Engineer: The site is a largely helical surface where acidic and basic side chains sit beside polar groups and a leucine. How does a nanobody satisfy such a mixture?

The target, a putative phage-associated repressor from Mammaliicoccus: MVSENKLSEQISLLRTKNGWTQQKLADELQVSKQSISYWETGRKAPKMKKIEEMAKLFNVSVSYILDGKSNSTYNSTAETIAAHLDGELTEDELQKVLEYVDFIKHQSK

The starting nanobody: QVQLQESGGGLVQPGGSLRLSCAASGSISSLNLMGWYRQPPGKQREWVATIFRSGNLAYADSVKGRFAISRDNAKNTVYLQMNDLKPEDTAVYYCNAQKGTDESWGQGTQVTVSS

Folding the sequences together gives this model.
């Protein structure tokens, strides 16, 4: 198991650690409260741009948001590829894309 | 919305232990998370611990290693085992649950750590 927490759980954790409601986080990111709820339930993943915004907002790395580890094995290439995928991904789908890109890159080394 | 009721608070000496319970009015297995917060005297409410639907746990740094959150889905109850209590743990402890956009809070239970 590579990660202790899922993306959805990391979003909830960072929000609650800051004492914020879902509405407060929604206001900071200029999205709806329902979007926050979808992200925190894993029904939909935020776009990579919003993940980058959360990283700045909470003063953490993108890797920490994605899987809860500051020294994640994910790299900028995987994040860039994921950002170009069309449509809305579920949390599981985004995680698989990031893991697969990382696996391919490290396998070819 | 689920209704939450905390119990188990009280007066305890430093180094002591307490177990808080949070009984829910309905099934907790469908909630996205449940957690504990505390409000020390004269301070803002602060996060303590969370248990996610997946079973994953998270703790505030100040309680890590001393507190343990757990749940019993059959009893619709979440627990906070508090060990090695310190005067700074004195607070009203609140149970919280989130399902979608719905957030529920209990009424709170007082924990006082004093010699």
């Amino acid at each position: 198991m590579v990660s202790e927490n899922k993306l959805s759980e990391q979003i909830s954790l960072l929000r609650t650690k800051n004492g914020w409601t879902q509405q407060k986080l929604a206001d900071e990111l200029q999205v709806s409260k329902q979007s926050i709820s979808y992200w925190e339930t894993g029904r939909k993943a935020p776009k990579m741009k919003k993940i980058e915004e959360m990283a700045k907002l909470f003063n953490v790395s993108v890797s920490y948001i994605l899987d809860g580890k500051s020294n994640s094995t994910y790299n900028s290439t995987a994040e860039t590829i994921a950002a170009h995928l069309d449509g809305e991904l579920t949390e599981d789908e985004l995680q698989k894309v990031l893991e697969y890109v990382d696996f391919i890159k490290h396998q070819s080394k | 919305q689920v209704q939450l009721q905390e119990s188990g608070g009280g007066l305890v000496q430093p180094g002591g232990s307490l177990r808080l319970s949070c009984a829910a009015s309905g099934s907790i297995s469908s909630l996205n998370l449940m957690g504990w917060y505390r409000q020390p005297p004269g301070k803002q409410r602060e996060w303590v611990a969370t248990i996610f639907r997946s079973g994953n746990l998270a703790y505030a740094d100040s309680v890590k290693g001393r507190f343990a959150i757990s749940r019993d889905n059959a009893k619709n109850t979440v627990y906070l085992q508090m060990n090695d209590l310190k005067p700074e743990d004195t607070a009203v402890y609140y149970c919280n649950a989130q399902k979608g956009t719905d957030e529920s809070w209990g009424q709170g239970t007082q924990v006082t750590v004093s010699s």

Analyst: Numbering runs sequentially along each chain, not by an antibody scheme. At the start, the binder's CDR2 lies over target E9, S12 and L13, and its framework W47 rests on L13, T16 and K17. CDR3 reaches target Q22, K33, Q34 and S37. Nothing here is measured: every structure and every effect on binding is computed. Each step edits the template, meaning the best design so far.

Engineer: Take N56H in CDR2. The asparagine lies against target E9, hydrogen bonding to it and to the E4 backbone.

Analyst: It is expected to leave binding about the same, so the template stays. Histidine keeps the E9 contacts and drops the E4 bond, which seems dispensable.

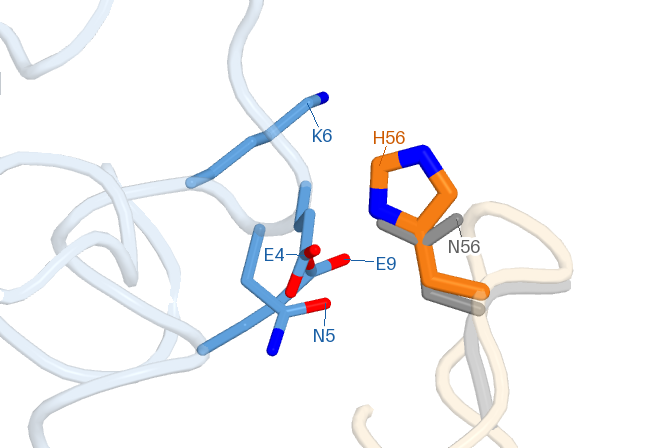
N56H near target E4, N5 and E9, with the old side chain gray, the new one orange and target residues blue. Each close-up shows one of several predicted models, with close polar atoms joined by dashes; only those that persist from model to model count as bonds in the text.

Engineer: What about G100Y in CDR3? The glycine backbone hydrogen bonds to target Q22 and S37.

Analyst: The predicted complex is far weaker, with no reliable placement of the binder. A backbone this close to the target may leave no room for a ring.

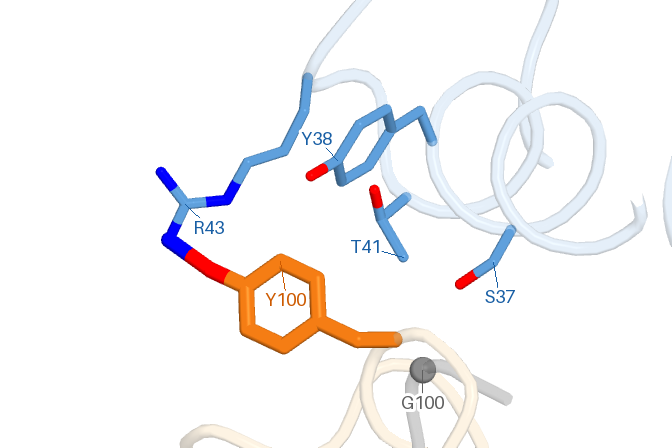
G100Y with target S37, Y38, T41 and R43.

Engineer: Does Q98E hold the target more firmly? This CDR3 glutamine hydrogen bonds to target Q22.

Analyst: Yes, more firmly in the prediction, and it becomes the template. Glutamate trades that bond for a salt bridge with target R15, which apparently outweighs the repulsion from target E40 nearby.

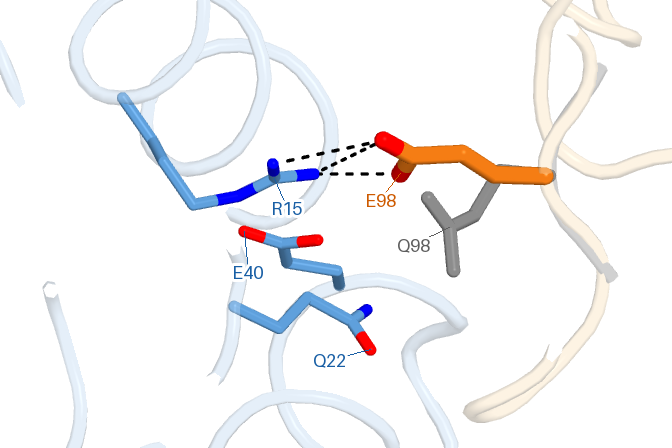
Q98E with target R15, Q22 and E40.

Engineer: And T101H? In CDR3, the threonine sits against target K33 and Q34, with a backbone hydrogen bond to K33.

Analyst: It is expected to diminish binding. Histidine keeps the K33 contacts and adds a backbone bond to target S37, but loses Q34. That lost packing may be the cost.

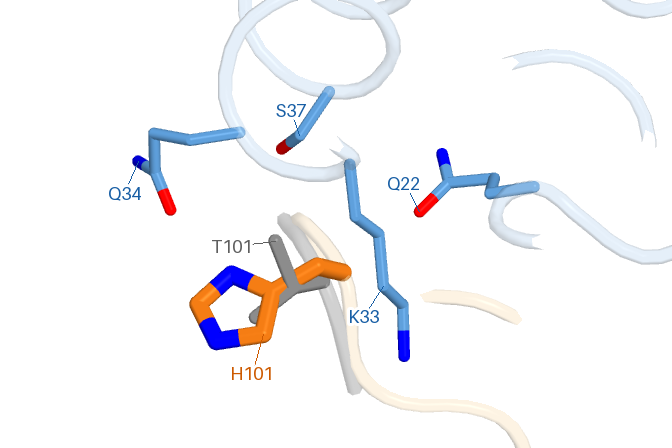
T101H with target Q22, K33, Q34 and S37.

Engineer: How does G100L fare, given glycine's backbone bonds to target Q22 and S37?

Analyst: It greatly weakens the modelled complex. Those bonds survive, but binder T101 loses its contact with target Q34. With tyrosine also faring badly, I infer that bulk here disturbs how the loop sits.

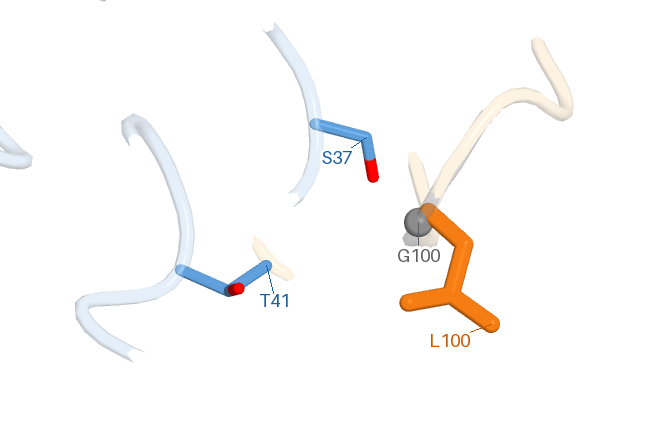
G100L with target S37 and T41.

Engineer: Consider N56H on the template carrying E98. Here the asparagine hydrogen bonds to the target S3 backbone, alongside its bond and packing with E9.

Analyst: The target is predicted to be held about as firmly, and the template stands. Histidine exchanges the S3 bond for one to target N5. The E9 contacts persist again, suggesting they matter more than the neighboring bonds.

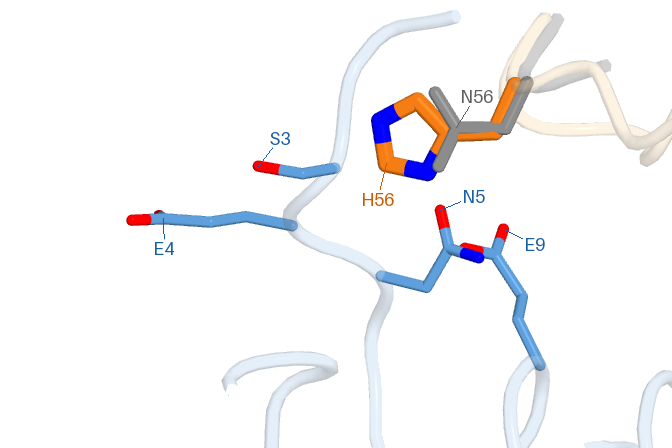
N56H with target S3, E4, N5 and E9.

Engineer: What is the effect of S54G? This CDR2 serine hydrogen bonds to target E9.

Analyst: Binding is expected to decline. Glycine only grazes E9, probably because it lacks the hydroxyl that donates to the carboxylate.

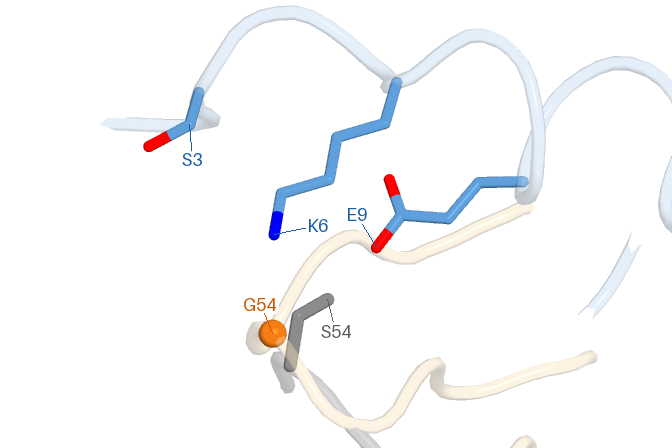
S54G with target S3, K6 and E9.

Engineer: Then L57N, at a CDR2 leucine with no lasting contact with the target?

Analyst: It neither strengthens nor weakens the predicted complex appreciably. Asparagine also stays clear of the target, so its polarity probably has little to act on.

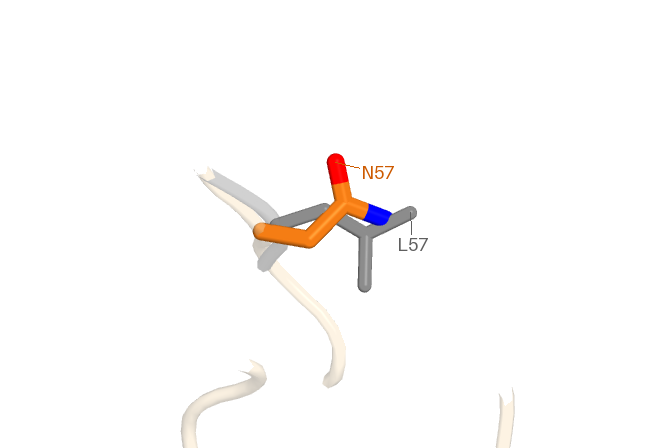
L57N, with no target residue near enough to draw.

Engineer: Does L57I, at that same uninvolved leucine, change the grip?

Analyst: The modelled grip is about as firm, and leucine stays. Isoleucine finds no regular partner either. Being in a binding loop evidently need not put a residue in the interface.

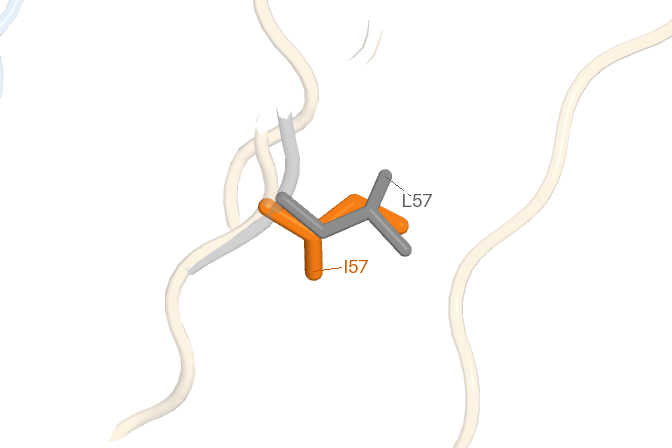
L57I, with no target residue within drawing range.

Engineer: What should we expect of E98Y? The glutamate pairs with target R15 and lies near E40.

Analyst: Much poorer predicted binding, with no dependable pose. Tyrosine gives up the charge that suits R15, and its bulk may also be hard to house.

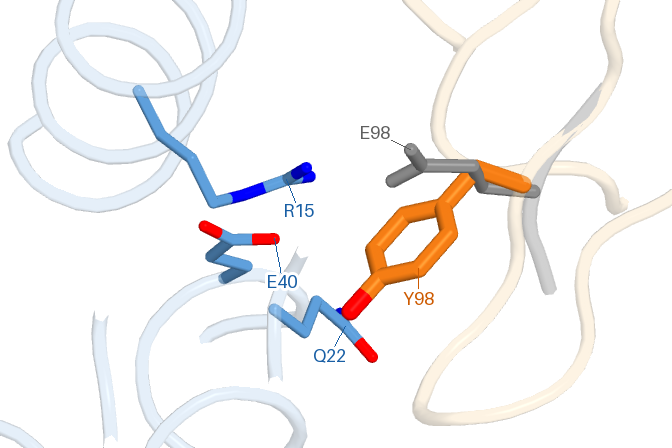
E98Y laid onto the earlier design's pose, with target R15, Q22 and E40.

Engineer: Take T101E, where threonine contacts target K33 and Q34 and bonds to K33 through its backbone.

Analyst: The computed complex is about as strong, so threonine remains. The backbone bond shifts to target S37, and no salt bridge forms with K33. Unlike histidine, glutamate still lies against both K33 and Q34, which may explain why it is tolerated.

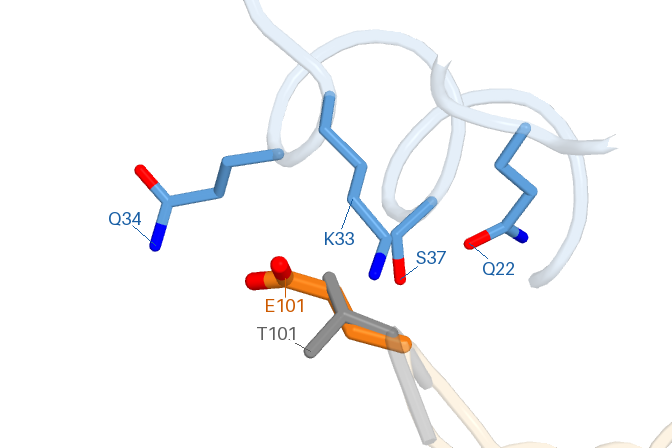
T101E with target Q22, K33, Q34 and S37.

Engineer: Is the hold firmer with N32V? This CDR1 asparagine just brushes target E40 and T41.

Analyst: No, it is predicted to be far looser, and the binder's position becomes uncertain. Such light contacts don't explain the loss. Perhaps asparagine supports the loop's shape or suits its polar surroundings.

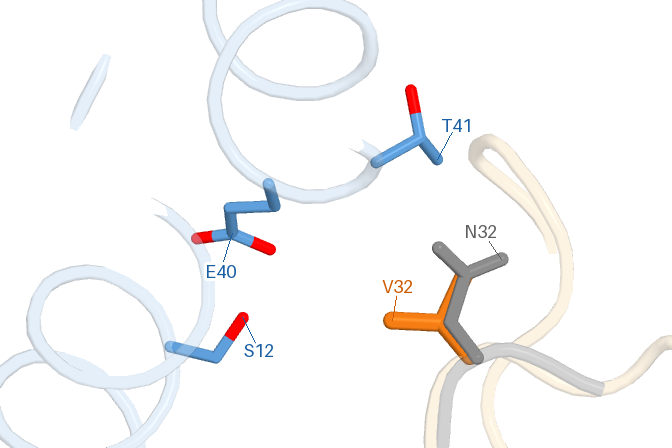
N32V with target S12, E40 and T41.

Engineer: And N32K, replacing that same light touch on target E40 and T41?

Analyst: It is expected to reduce binding. Lysine lies against E40 and forms a salt bridge with it, but approaches the positive target R15. Binder G100 also loses its bond to S37, while T101 loses its K33 bond and Q34 packing. Repulsion and a disturbed CDR3 probably outweigh the new pairing.

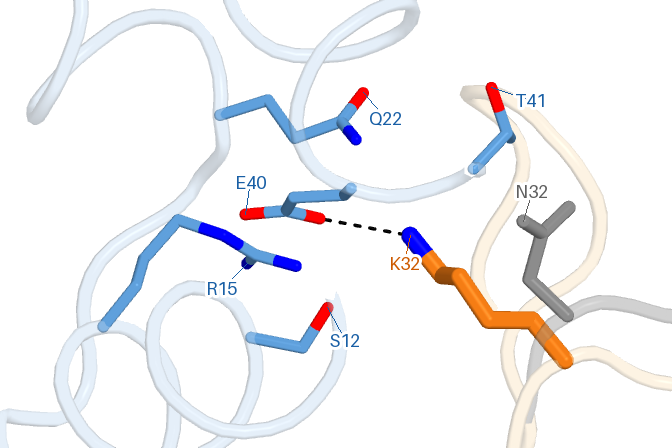
N32K with target S12, R15, Q22, E40 and T41.

Engineer: What does T50D do? The CDR2 threonine makes only glancing contact with target T16.

Analyst: It weakens the predicted complex sharply, leaving no trustworthy pose. The old contact says little about why, though burying a carboxylate without a partner could be costly.

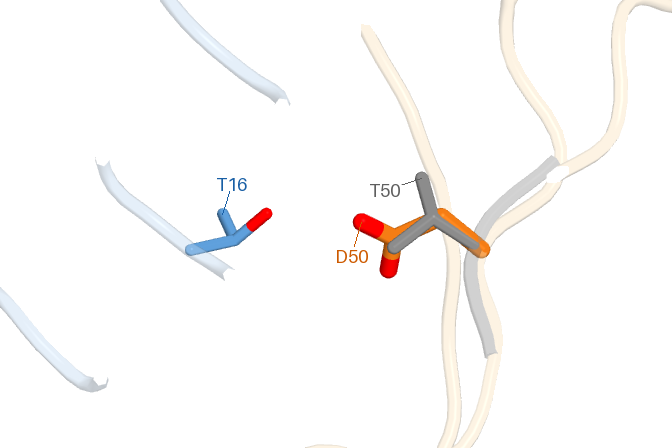
T50D laid onto the earlier design's pose, with target T16.

Engineer: How about A58K in CDR2, where alanine rests on target L13?

Analyst: The target is bound more firmly in the prediction, and this becomes the template. Lysine still rests on L13 and shows no new salt bridge, so the contacts leave the gain unexplained. Its long hydrocarbon stem may cover the leucine better.

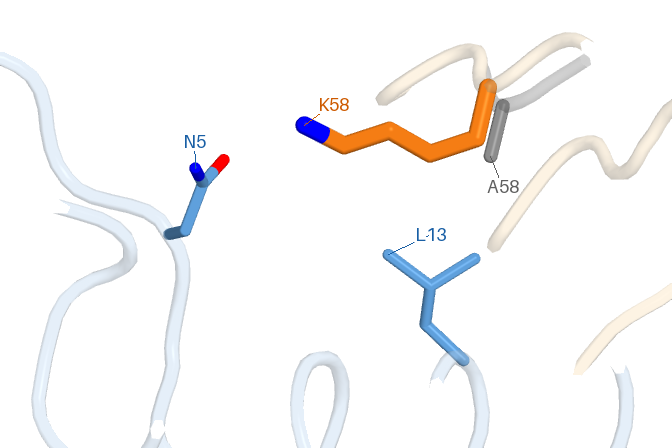
A58K with target N5 and L13.

Engineer: Consider F52W in CDR2. The phenylalanine now lies across target E9, S12 and L13.

Analyst: It is expected to enhance binding and joins the template. Tryptophan keeps E9 and L13, reaches target N5 and hydrogen bonds to S12. Binder N56 also gains packing against E9, and K58 against N5. A broader ring with a hydrogen bond donor plausibly suits this partly polar patch.

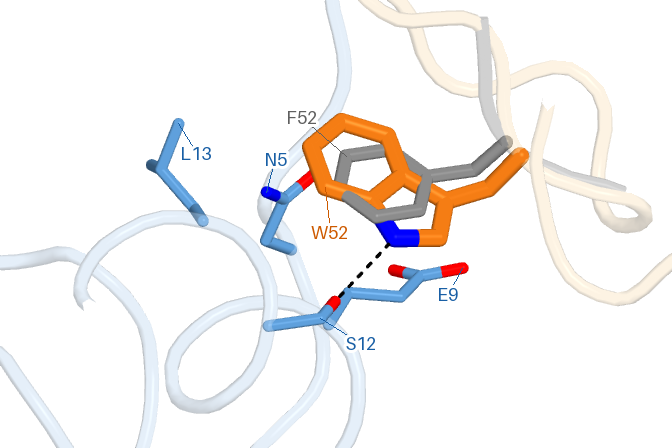
F52W with target N5, E9, S12 and L13.

Engineer: And N56K? The asparagine now lies against target E9 and hydrogen bonds to it, to N5 and to the E4 backbone.

Analyst: The modelled complex is much weaker and has no convincing pose, despite the opposite charge on E9. Since histidine is tolerated on earlier templates, this spot may prefer a compact donor to a long, charged one.

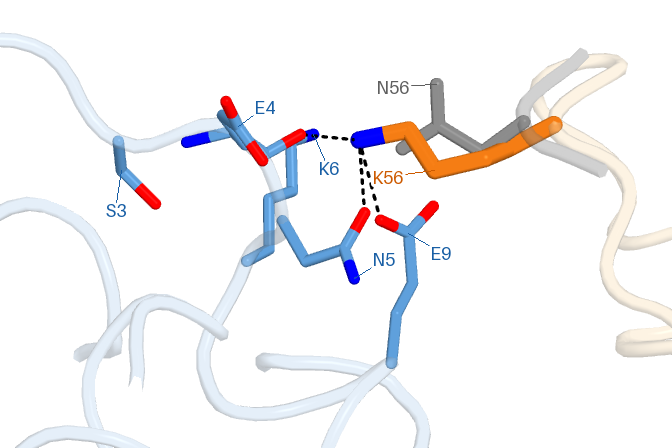
N56K with target S3, E4, N5, K6 and E9.

Engineer: Which design comes out best overall?

Analyst: The one carrying F52W/A58K/Q98E. It is predicted to bind far better than the start, with moderate confidence in the modelled interface.

Its sequence: QVQLQESGGGLVQPGGSLRLSCAASGSISSLNLMGWYRQPPGKQREWVATIWRSGNLKYADSVKGRFAISRDNAKNTVYLQMNDLKPEDTAVYYCNAEKGTDESWGQGTQVTVSS

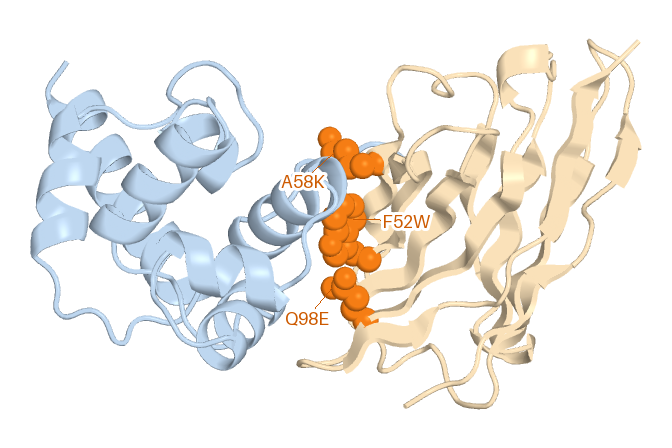
The whole final complex, with the target pale blue, the binder pale orange and side chains that differ from the start as orange spheres.

Engineer: So what does this target want from a binder?

Analyst: The predictions favor covering target L13 with binder W47, W52 and K58, with the tryptophan at 52 also bonding to S12. Target E9 suits compact hydrogen bond donors: serine at binder 54, and asparagine or histidine at 56. Target R15 favors glutamate at 98. Glycine at 100 lets the backbone meet target Q22 and S37, while 101 does best with a side chain that lies against both K33 and Q34. Binder 57 tolerates both polar and nonpolar replacements.

The predictions disfavor bulk at 100, tyrosine at 98, histidine at 101, glycine at 54, and replacing binder N32 or T50 with the residues tried, however slight their contacts look. They also warn against relying on opposite charge alone, since lysine fares poorly both at 32 beside target E40 and at 56 beside E9.